Nanobody variants against a betaproteobacterial RNase H domain

A tryptophan on a β-strand was the most distinctive residue of this site, offering a broad aromatic face among neighbouring strands, a short loop and a polar stretch of helix. The target was an RNase H type-1 domain-containing protein from Betaproteobacteria, and the binder was a 117-residue nanobody (VHH).

Target sequence: MDAPPLWQLWVDGTALPNPGHIGLGILLVSPDAEIRTHSRATNRVGCNNEAELRALHAGLELARDAGARRLLAISDSDFAVRHVLGQQTTRVARLVPLIEAVQALLPEFIDCELRWVPRHRNQEADRLARAAVGLEQK

Starting nanobody: QLQLVESGGGLVQAGGSMRLSCAASGSIENLRTGWHRQAPGKQRELVAVIAGLGTNYDDSVKGRFTISRDNTKNTVYLQMNSLKVEDTAVYYCARDSLSGRGEFDYWGQGTQVTVSS

Here is the predicted structure of the unmutated complex.
Amino acid sequence: MDAPPLWQLWVDGTALPNPGHIGLGILLVSPDAEIRTHSRATNRVGCNNEAELRALHAGLELARDAGARRLLAISDSDFAVRHVLGQQTTRVARLVPLIEAVQALLPEFIDCELRWVPRHRNQEADRLARAAVGLEQK
Amino acid sequence: QLQLVESGGGLVQAGGSMRLSCAASGSIENLRTGWHRQAPGKQRELVAVIAGLGTNYDDSVKGRFTISRDNTKNTVYLQMNSLKVEDTAVYYCARDSLSGRGEFDYWGQGTQVTVSS
Repeated sequence: MDAPPLWQLWVDGTALPNPGHIGLGILLVSPDAEIRTHSRATNRVGCNNEAELRALHAGLELARDAGARRLLAISDSDFAVRHVLGQQTTRVARLVPLIEAVQALLPEFIDCELRWVPRHRNQEADRLARAAVGLEQK
Repeated sequence: QLQLVESGGGLVQAGGSMRLSCAASGSIENLRTGWHRQAPGKQRELVAVIAGLGTNYDDSVKGRFTISRDNTKNTVYLQMNSLKVEDTAVYYCARDSLSGRGEFDYWGQGTQVTVSS
């Protein structure tokens, strides 16, 4: 029995200025080597940690809606990865529901691994997130 | 700025094998990288792509060519087996611009592959 094919999701969120308008950068990579990109300005003002959590949430929704059953999700936010995985907790009221919303999406996949990478390995998602904020500030 | 440099081409007899290398000046892990070829008088054509753990191939090379990536060396490879005379071309490595229009950029100078009968 063959396991469903693995998709990859790369996300980055930024607030420019910080705090400021939140932009999201998302790359969804199919098993057939196709990439779907999203560069989205939100209507929200917040901090970098909020932006990273919102990017991860939006990316997971896009992967689910694209039909991904097995997913490797990648973020360069140590904060987002540790809190979503339950390795750290926070009492910051604005962040708790975002962490919980991300956690609620993980079981919708048969497998979902969340992995941290250093920022230099996530440059395209960063570019998309920064482009989104630049477009909104015009 | 990202640079992609091809190497590994040369003369090979039909039925032979050859591996091309595409060395990148930076991380290529979240890029969609393609090998293309252009025979004399023909348009450049995409023959193989890699993005993440996914790969895809033009039908003319499927089963004979394998694209792979070594992230620690920032290098993409094209292993070409069972080579045919019609595989003769200059081979280029390039990155998908991700515009949604199938446009590639950062083209190198290419590496010549010549398959003799």

All structures and outcomes here were computed, not measured, with each mutation judged from its predicted interface. Numbering runs sequentially along each chain and follows no antibody scheme.

In the starting model, the nanobody's CDR1 supplied three contact residues. Glu29 lay against target Trp10 and formed a salt bridge with Arg121, while Asn30 rested on target Trp10 and Glu124. Arg32 paired with target Glu34, hydrogen-bonded to the Ala33 backbone and leaned on Ile35. In CDR2, Ala51 sat against target Ala33 and Ile35, and in CDR3, Leu98 covered target Ile35, Thr37 and Glu124. Each variant was built on, and compared with, the best design up to that point, called the working design.

1. In the model, Asn56 to Lys made the nanobody far less sticky toward the target. This CDR2 asparagine had only grazed target Asp32 and Ala33, yet with lysine there the complex could not be placed with confidence. A positive charge near an aspartate looked reasonable on paper, and such light contacts did not explain the drop. The starting sequence remained the working design.

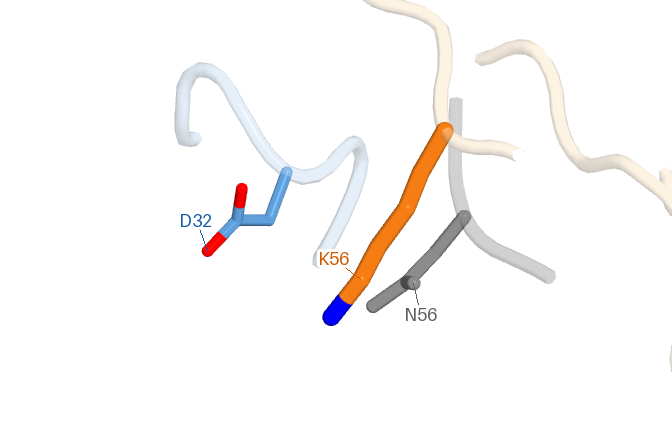
Nanobody Asn56 to Lys beside target Asp32, with the old side chain in gray, the new one in orange and the target in blue. Here and below, any dashes link polar atoms that lie close in one sampled model; the text follows the consensus of the predictions, so the two can differ.

2. Carrying Glu29 to Ser, the nanobody was predicted to be a much weaker binder than the working design. Glutamate had done two jobs from CDR1, lying against target Trp10 and pairing with Arg121. The variant had no reliable pose, plausibly because a short, neutral serine could supply neither the reach nor the charge. Glu29 stayed.

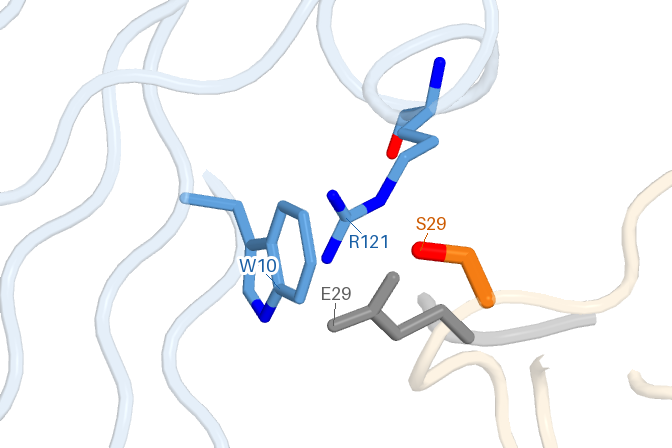
Glu29 to Ser, laid onto the earlier design's pose, with target Trp10 and Arg121.

3. Taken on its own, Gly54 to Lys appeared to strongly disfavor predicted binding. The CDR2 glycine had sat in faint contact with target Ser30, Pro31 and Ala33, and no trustworthy arrangement emerged after the mutation. A long, charged side chain was probably too much to accommodate so close to the target's loop. The mutation was dropped.

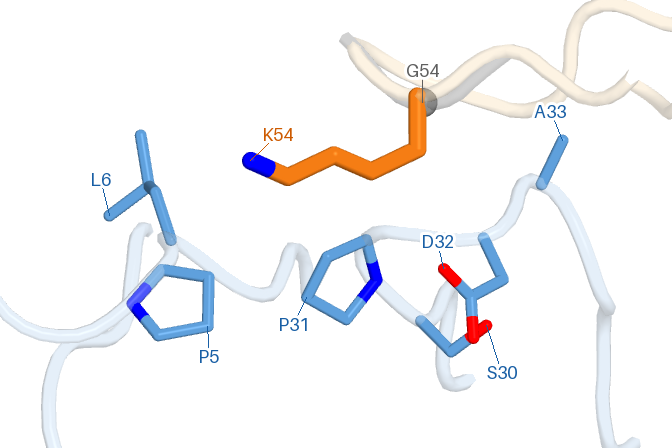
Gly54 to Lys, overlaid on the earlier pose, with target Pro5, Leu6 and Ser30 through Ala33.

4. Together, Leu31 to Tyr and Asn56 to Lys made the modelled nanobody stickier. In CDR1, Leu31 had only brushed target Ile35, whereas tyrosine lay against target Glu124 and hydrogen-bonded to it, a good use for a ring tipped with a hydroxyl. Lys56 stayed as marginal to target Asp32 and Ala33 as the asparagine had been. Elsewhere in the nanobody, Val49 settled onto target Ala33, Leu53 gained a backbone hydrogen bond to target Gln8, and Thr55 made a backbone-to-backbone bond with target Pro31, while Asn30 left target Trp10. Since Lys56 alone had fared badly in variant 1, the tyrosine was the likely source of the gain, although it was never tried without the lysine. Both mutations entered the working design.

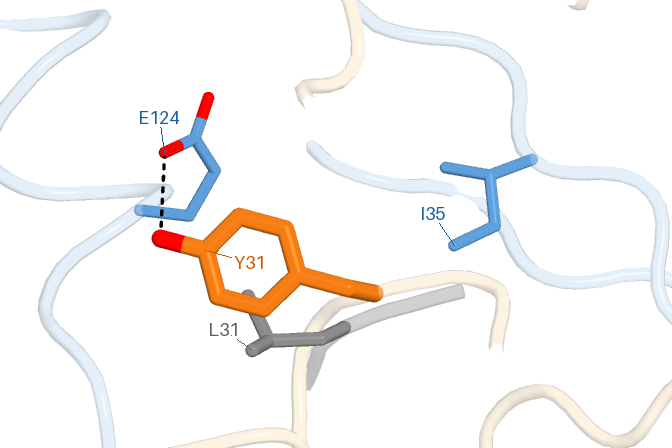
Leu31 to Tyr with target Ile35 and Glu124.

5. With Arg32 to Val and Val49 to Phe, the nanobody was expected to bind far more weakly than the working design. Valine could not reproduce the arginine's salt bridge to target Glu34 or its hydrogen bond to the Ala33 backbone. Phenylalanine, meanwhile, put a large ring where Val49 had already been touching target Ala33. The prediction gave no dependable complex, and either mutation or both could have been responsible. Neither was kept.

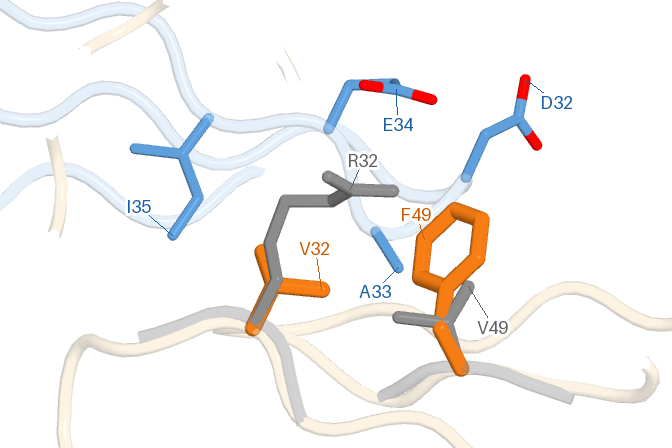
Arg32 to Val and Val49 to Phe, placed on the earlier pose, with target Asp32, Ala33, Glu34 and Ile35.

6. By itself, Val49 to Ala appeared to favor binding in the model. The smaller CDR2 side chain hardly reached target Ala33, which valine had rested against. At the same time, nanobody Asn30 gained a hydrogen bond to the backbone of target Arg121, and nanobody Arg32 eased off target Ile35. Trimming this position may have let the nanobody settle in a way that suited CDR1, so that a lost local contact was repaid elsewhere. Ala49 was carried forward.

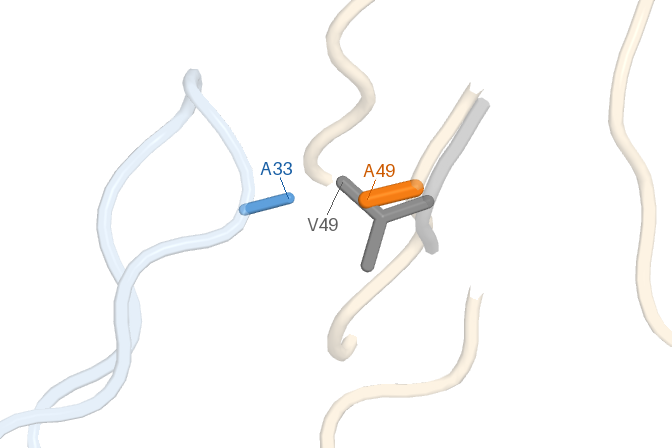
Val49 to Ala next to target Ala33.

7. Thr55 to Asn left the nanobody much less sticky in the prediction. The CDR2 threonine had been linked to target Pro31 by a hydrogen bond between the two backbones, and the variant could not be docked convincingly. Asparagine has the same backbone groups, so that contact alone did not account for the result. Threonine's branched side chain may have helped shape the loop, and it was retained.

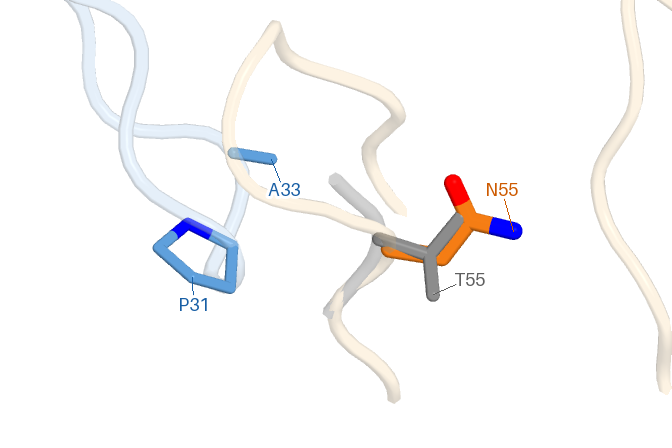
Thr55 to Asn, superimposed on the earlier pose, with target Pro31 and Ala33.

8. Carrying Asn30 to Asp, the nanobody was computed to be a far weaker binder than the working design. Asn30 had hydrogen-bonded to the backbone of target Arg121 and Glu124 while resting against Glu124, and the aspartate version had no credible pose. Although nearly identical in shape, aspartate lacks the amide's hydrogen-bond donor and would have brought a negative charge close to a glutamate. Either could explain the loss, and Asn30 stayed.

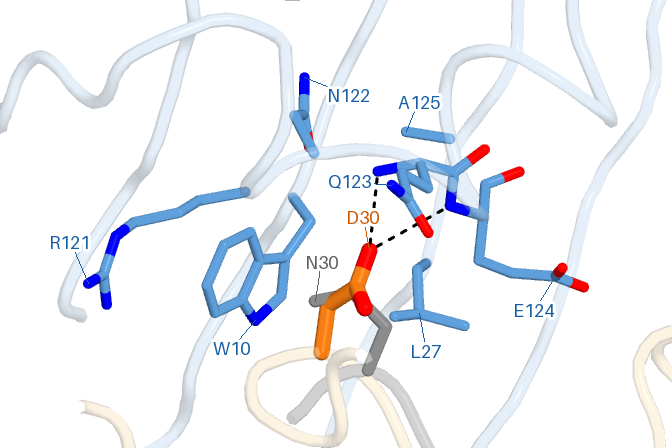
Asn30 to Asp with target Trp10, Leu27 and Arg121 through Ala125.

9. As a single mutation, Arg32 to Tyr appeared to weigh heavily against modelled binding. In the working design at this stage, the CDR1 arginine only skimmed target Ala33 and Ile35, yet replacing it left the binding mode uncertain. Those slight contacts offered little explanation. Earlier models had paired the arginine with target Glu34, however, so its positive charge may still have mattered. The tyrosine was discarded.

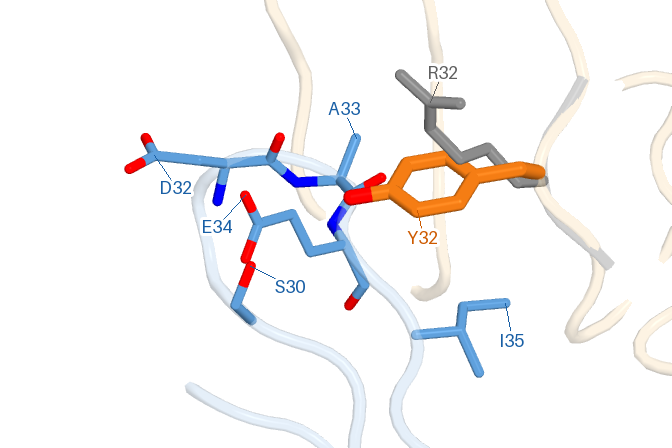
Arg32 to Tyr, laid onto the earlier pose, with target Ser30 and Asp32 through Ile35.

10. In the calculation, Ala51 to Gln rendered the nanobody far less sticky. The alanine's methyl group had fitted against target Ala33 and Ile35, and with glutamine no well-defined complex was found. A close, nonpolar contact like this probably had neither room for a longer side chain nor partners for its amide. The working design kept Ala51.

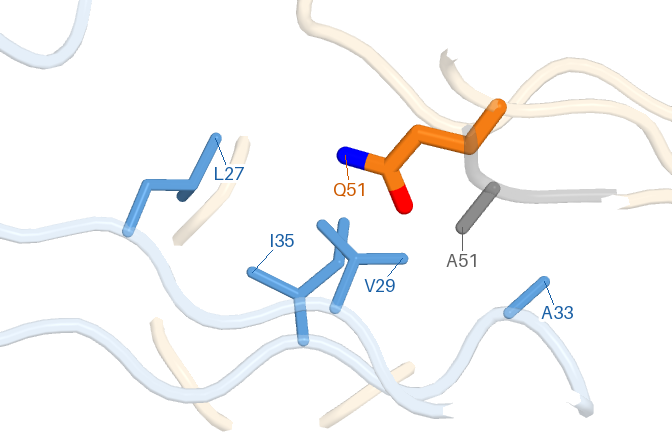
Ala51 to Gln with target Leu27, Val29, Ala33 and Ile35.

11. With Arg32 to Val and Ala51 to Met, the nanobody was predicted to bind much more weakly than the working design. Arg32 had been in light contact with target Ala33 and Ile35, and Ala51 in close contact with the same pair. The variant could not be positioned reliably. Methionine matched the nonpolar surface but may have been too large, as suspected for glutamine, though the simultaneous loss of arginine prevented assigning a cause. Both mutations were set aside.

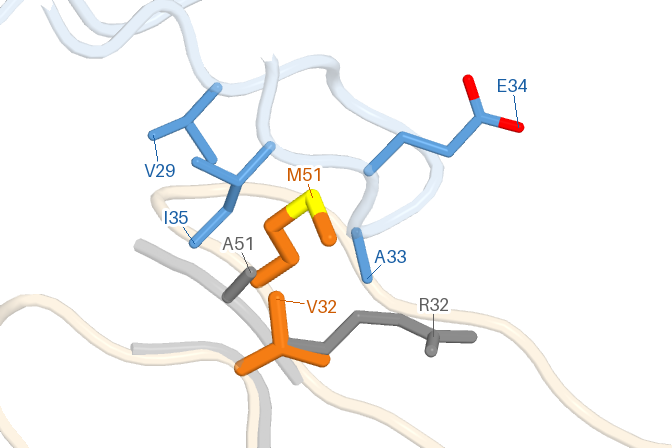
Ala51 to Met and Arg32 to Val, overlaid on the earlier pose, with target Val29, Ala33, Glu34 and Ile35.

12. Taken alone, Gly54 to Ala appeared to favor predicted binding. Where glycine had scarcely met target Ser30, Pro31 and Ala33, alanine nestled against Pro31 and Ala33. The gain came even though nanobody Leu53 lost its contact with target Leu6 and nanobody Thr55 lost its backbone bond to target Pro31. Read alongside the lysine in variant 3, this suggested a small nonpolar space that a methyl group could fill. Ala54 joined the working design.

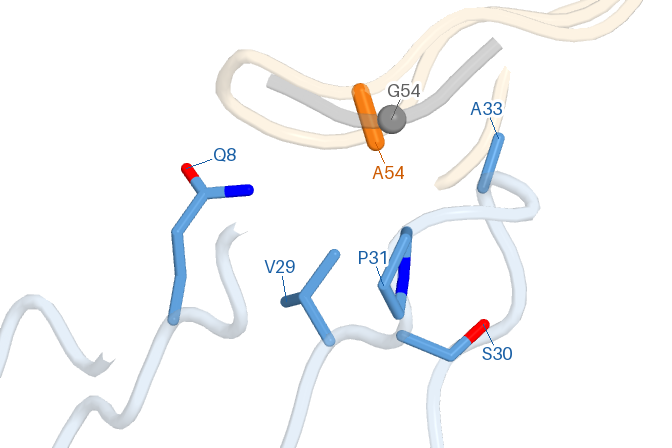
Gly54 to Ala with target Gln8, Val29, Ser30, Pro31 and Ala33.

13. Asn30 to Ser made the modelled nanobody much less sticky. By now the asparagine hydrogen-bonded to the backbone of target Arg121, Gln123 and Glu124 and lay against Glu124. Serine simply rested on target Trp10, and the neighbouring nanobody Tyr31 lost its hydrogen bond to Glu124. Serine was apparently too short to maintain the network along the helix, despite being polar. It was not adopted.

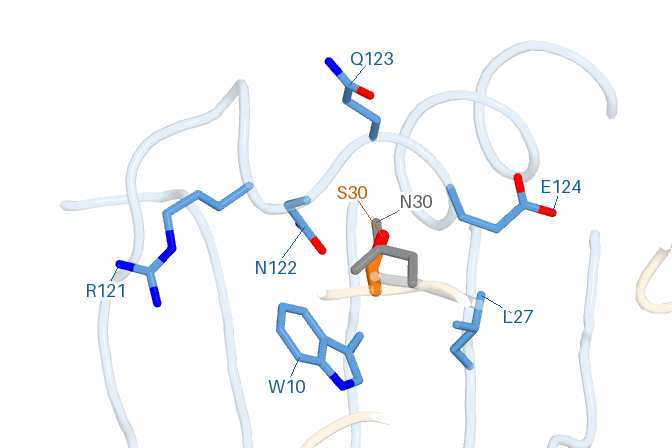
Asn30 to Ser with target Trp10, Leu27 and Arg121 through Glu124.

14. Carrying Asn30 to Arg, the nanobody was expected to be a far weaker binder than the working design. Arginine kept a hydrogen bond to the backbone of target Arg121 and stretched across Arg121, Asn122 and Glu124. The bonds to the Gln123 and Glu124 backbone disappeared, however, and nanobody Tyr31 no longer lay snugly on target Glu124. Broader contact seemed a poor substitute for a well-placed amide, so the working design was unchanged.

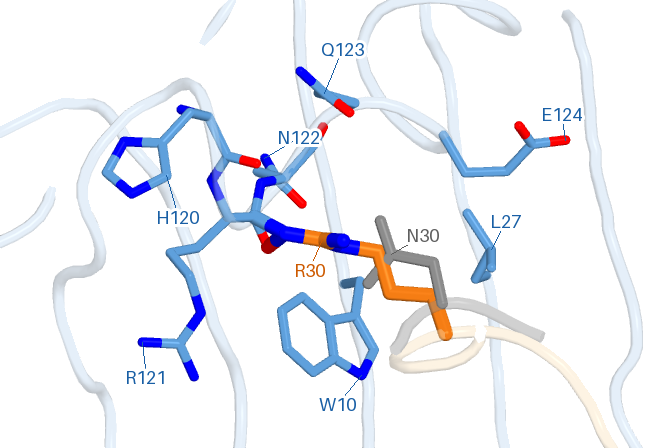
Asn30 to Arg with target Trp10, Leu27 and His120 through Glu124.

15. On its own, Leu98 to Gly appeared to sharply disfavor computed binding. The CDR3 leucine had covered target Ile35, Thr37 and Glu124, whereas glycine made only glancing contact with Thr37, Glu124 and Arg127. Nanobody Arg32 moved onto target Ile35, and nanobody Asn30 lost its bond to the Glu124 backbone. Removing the side chain probably cost hydrophobic burial between strand and helix, and may also have loosened the loop. Leu98 was kept.

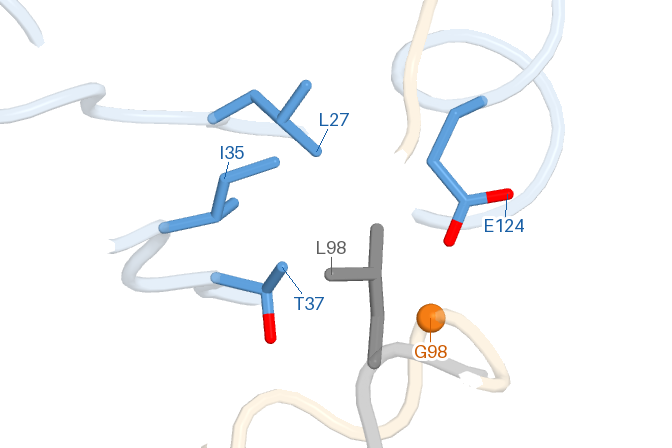
Leu98 to Gly with target Leu27, Ile35, Thr37 and Glu124.

The best design overall was variant 12, which combined Leu31 to Tyr, Val49 to Ala, Gly54 to Ala and Asn56 to Lys. It ranked far above the starting nanobody, and its interface was predicted with confidence.

Final nanobody: QLQLVESGGGLVQAGGSMRLSCAASGSIENYRTGWHRQAPGKQRELVAAIAGLATKYDDSVKGRFTISRDNTKNTVYLQMNSLKVEDTAVYYCARDSLSGRGEFDYWGQGTQVTVSS

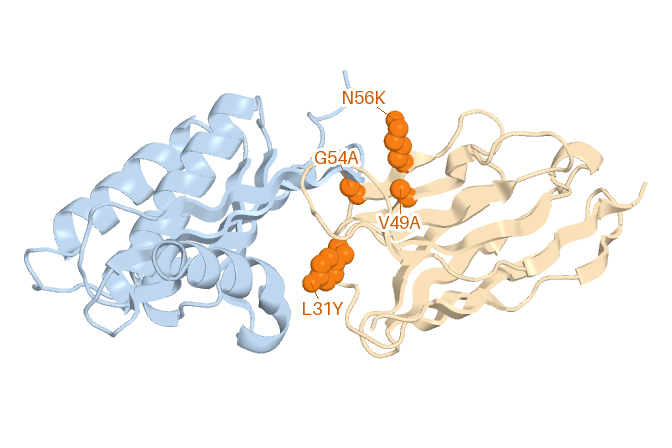
The whole final complex, with the target in pale blue, the nanobody in pale orange and the side chains that differ from the start as orange spheres.

Against this target, the predictions favored a polar CDR1 closely matched to its partners. That meant Glu29 reaching target Trp10 and Arg121, the amide of Asn30 bonding to the helix backbone, Tyr31 engaging target Glu124, and a positive Arg32 opposite target Glu34. In CDR2 they favored small nonpolar side chains, with alanines at 49, 51 and 54 facing the target's Pro31, Ala33 and Ile35 surface, while Leu53 lay against target Gln8. In CDR3 they favored the hydrophobic bulk of Leu98 over target Ile35, Thr37 and Glu124.

The same predictions argued against shortening nanobody Glu29 or Leu98, swapping Asn30 for a smaller or charged residue, giving up Arg32 or Thr55, and putting long side chains at 51 or 54. Lys56 was carried along with Tyr31 but ranked poorly alone, so they gave no reason to copy it by itself.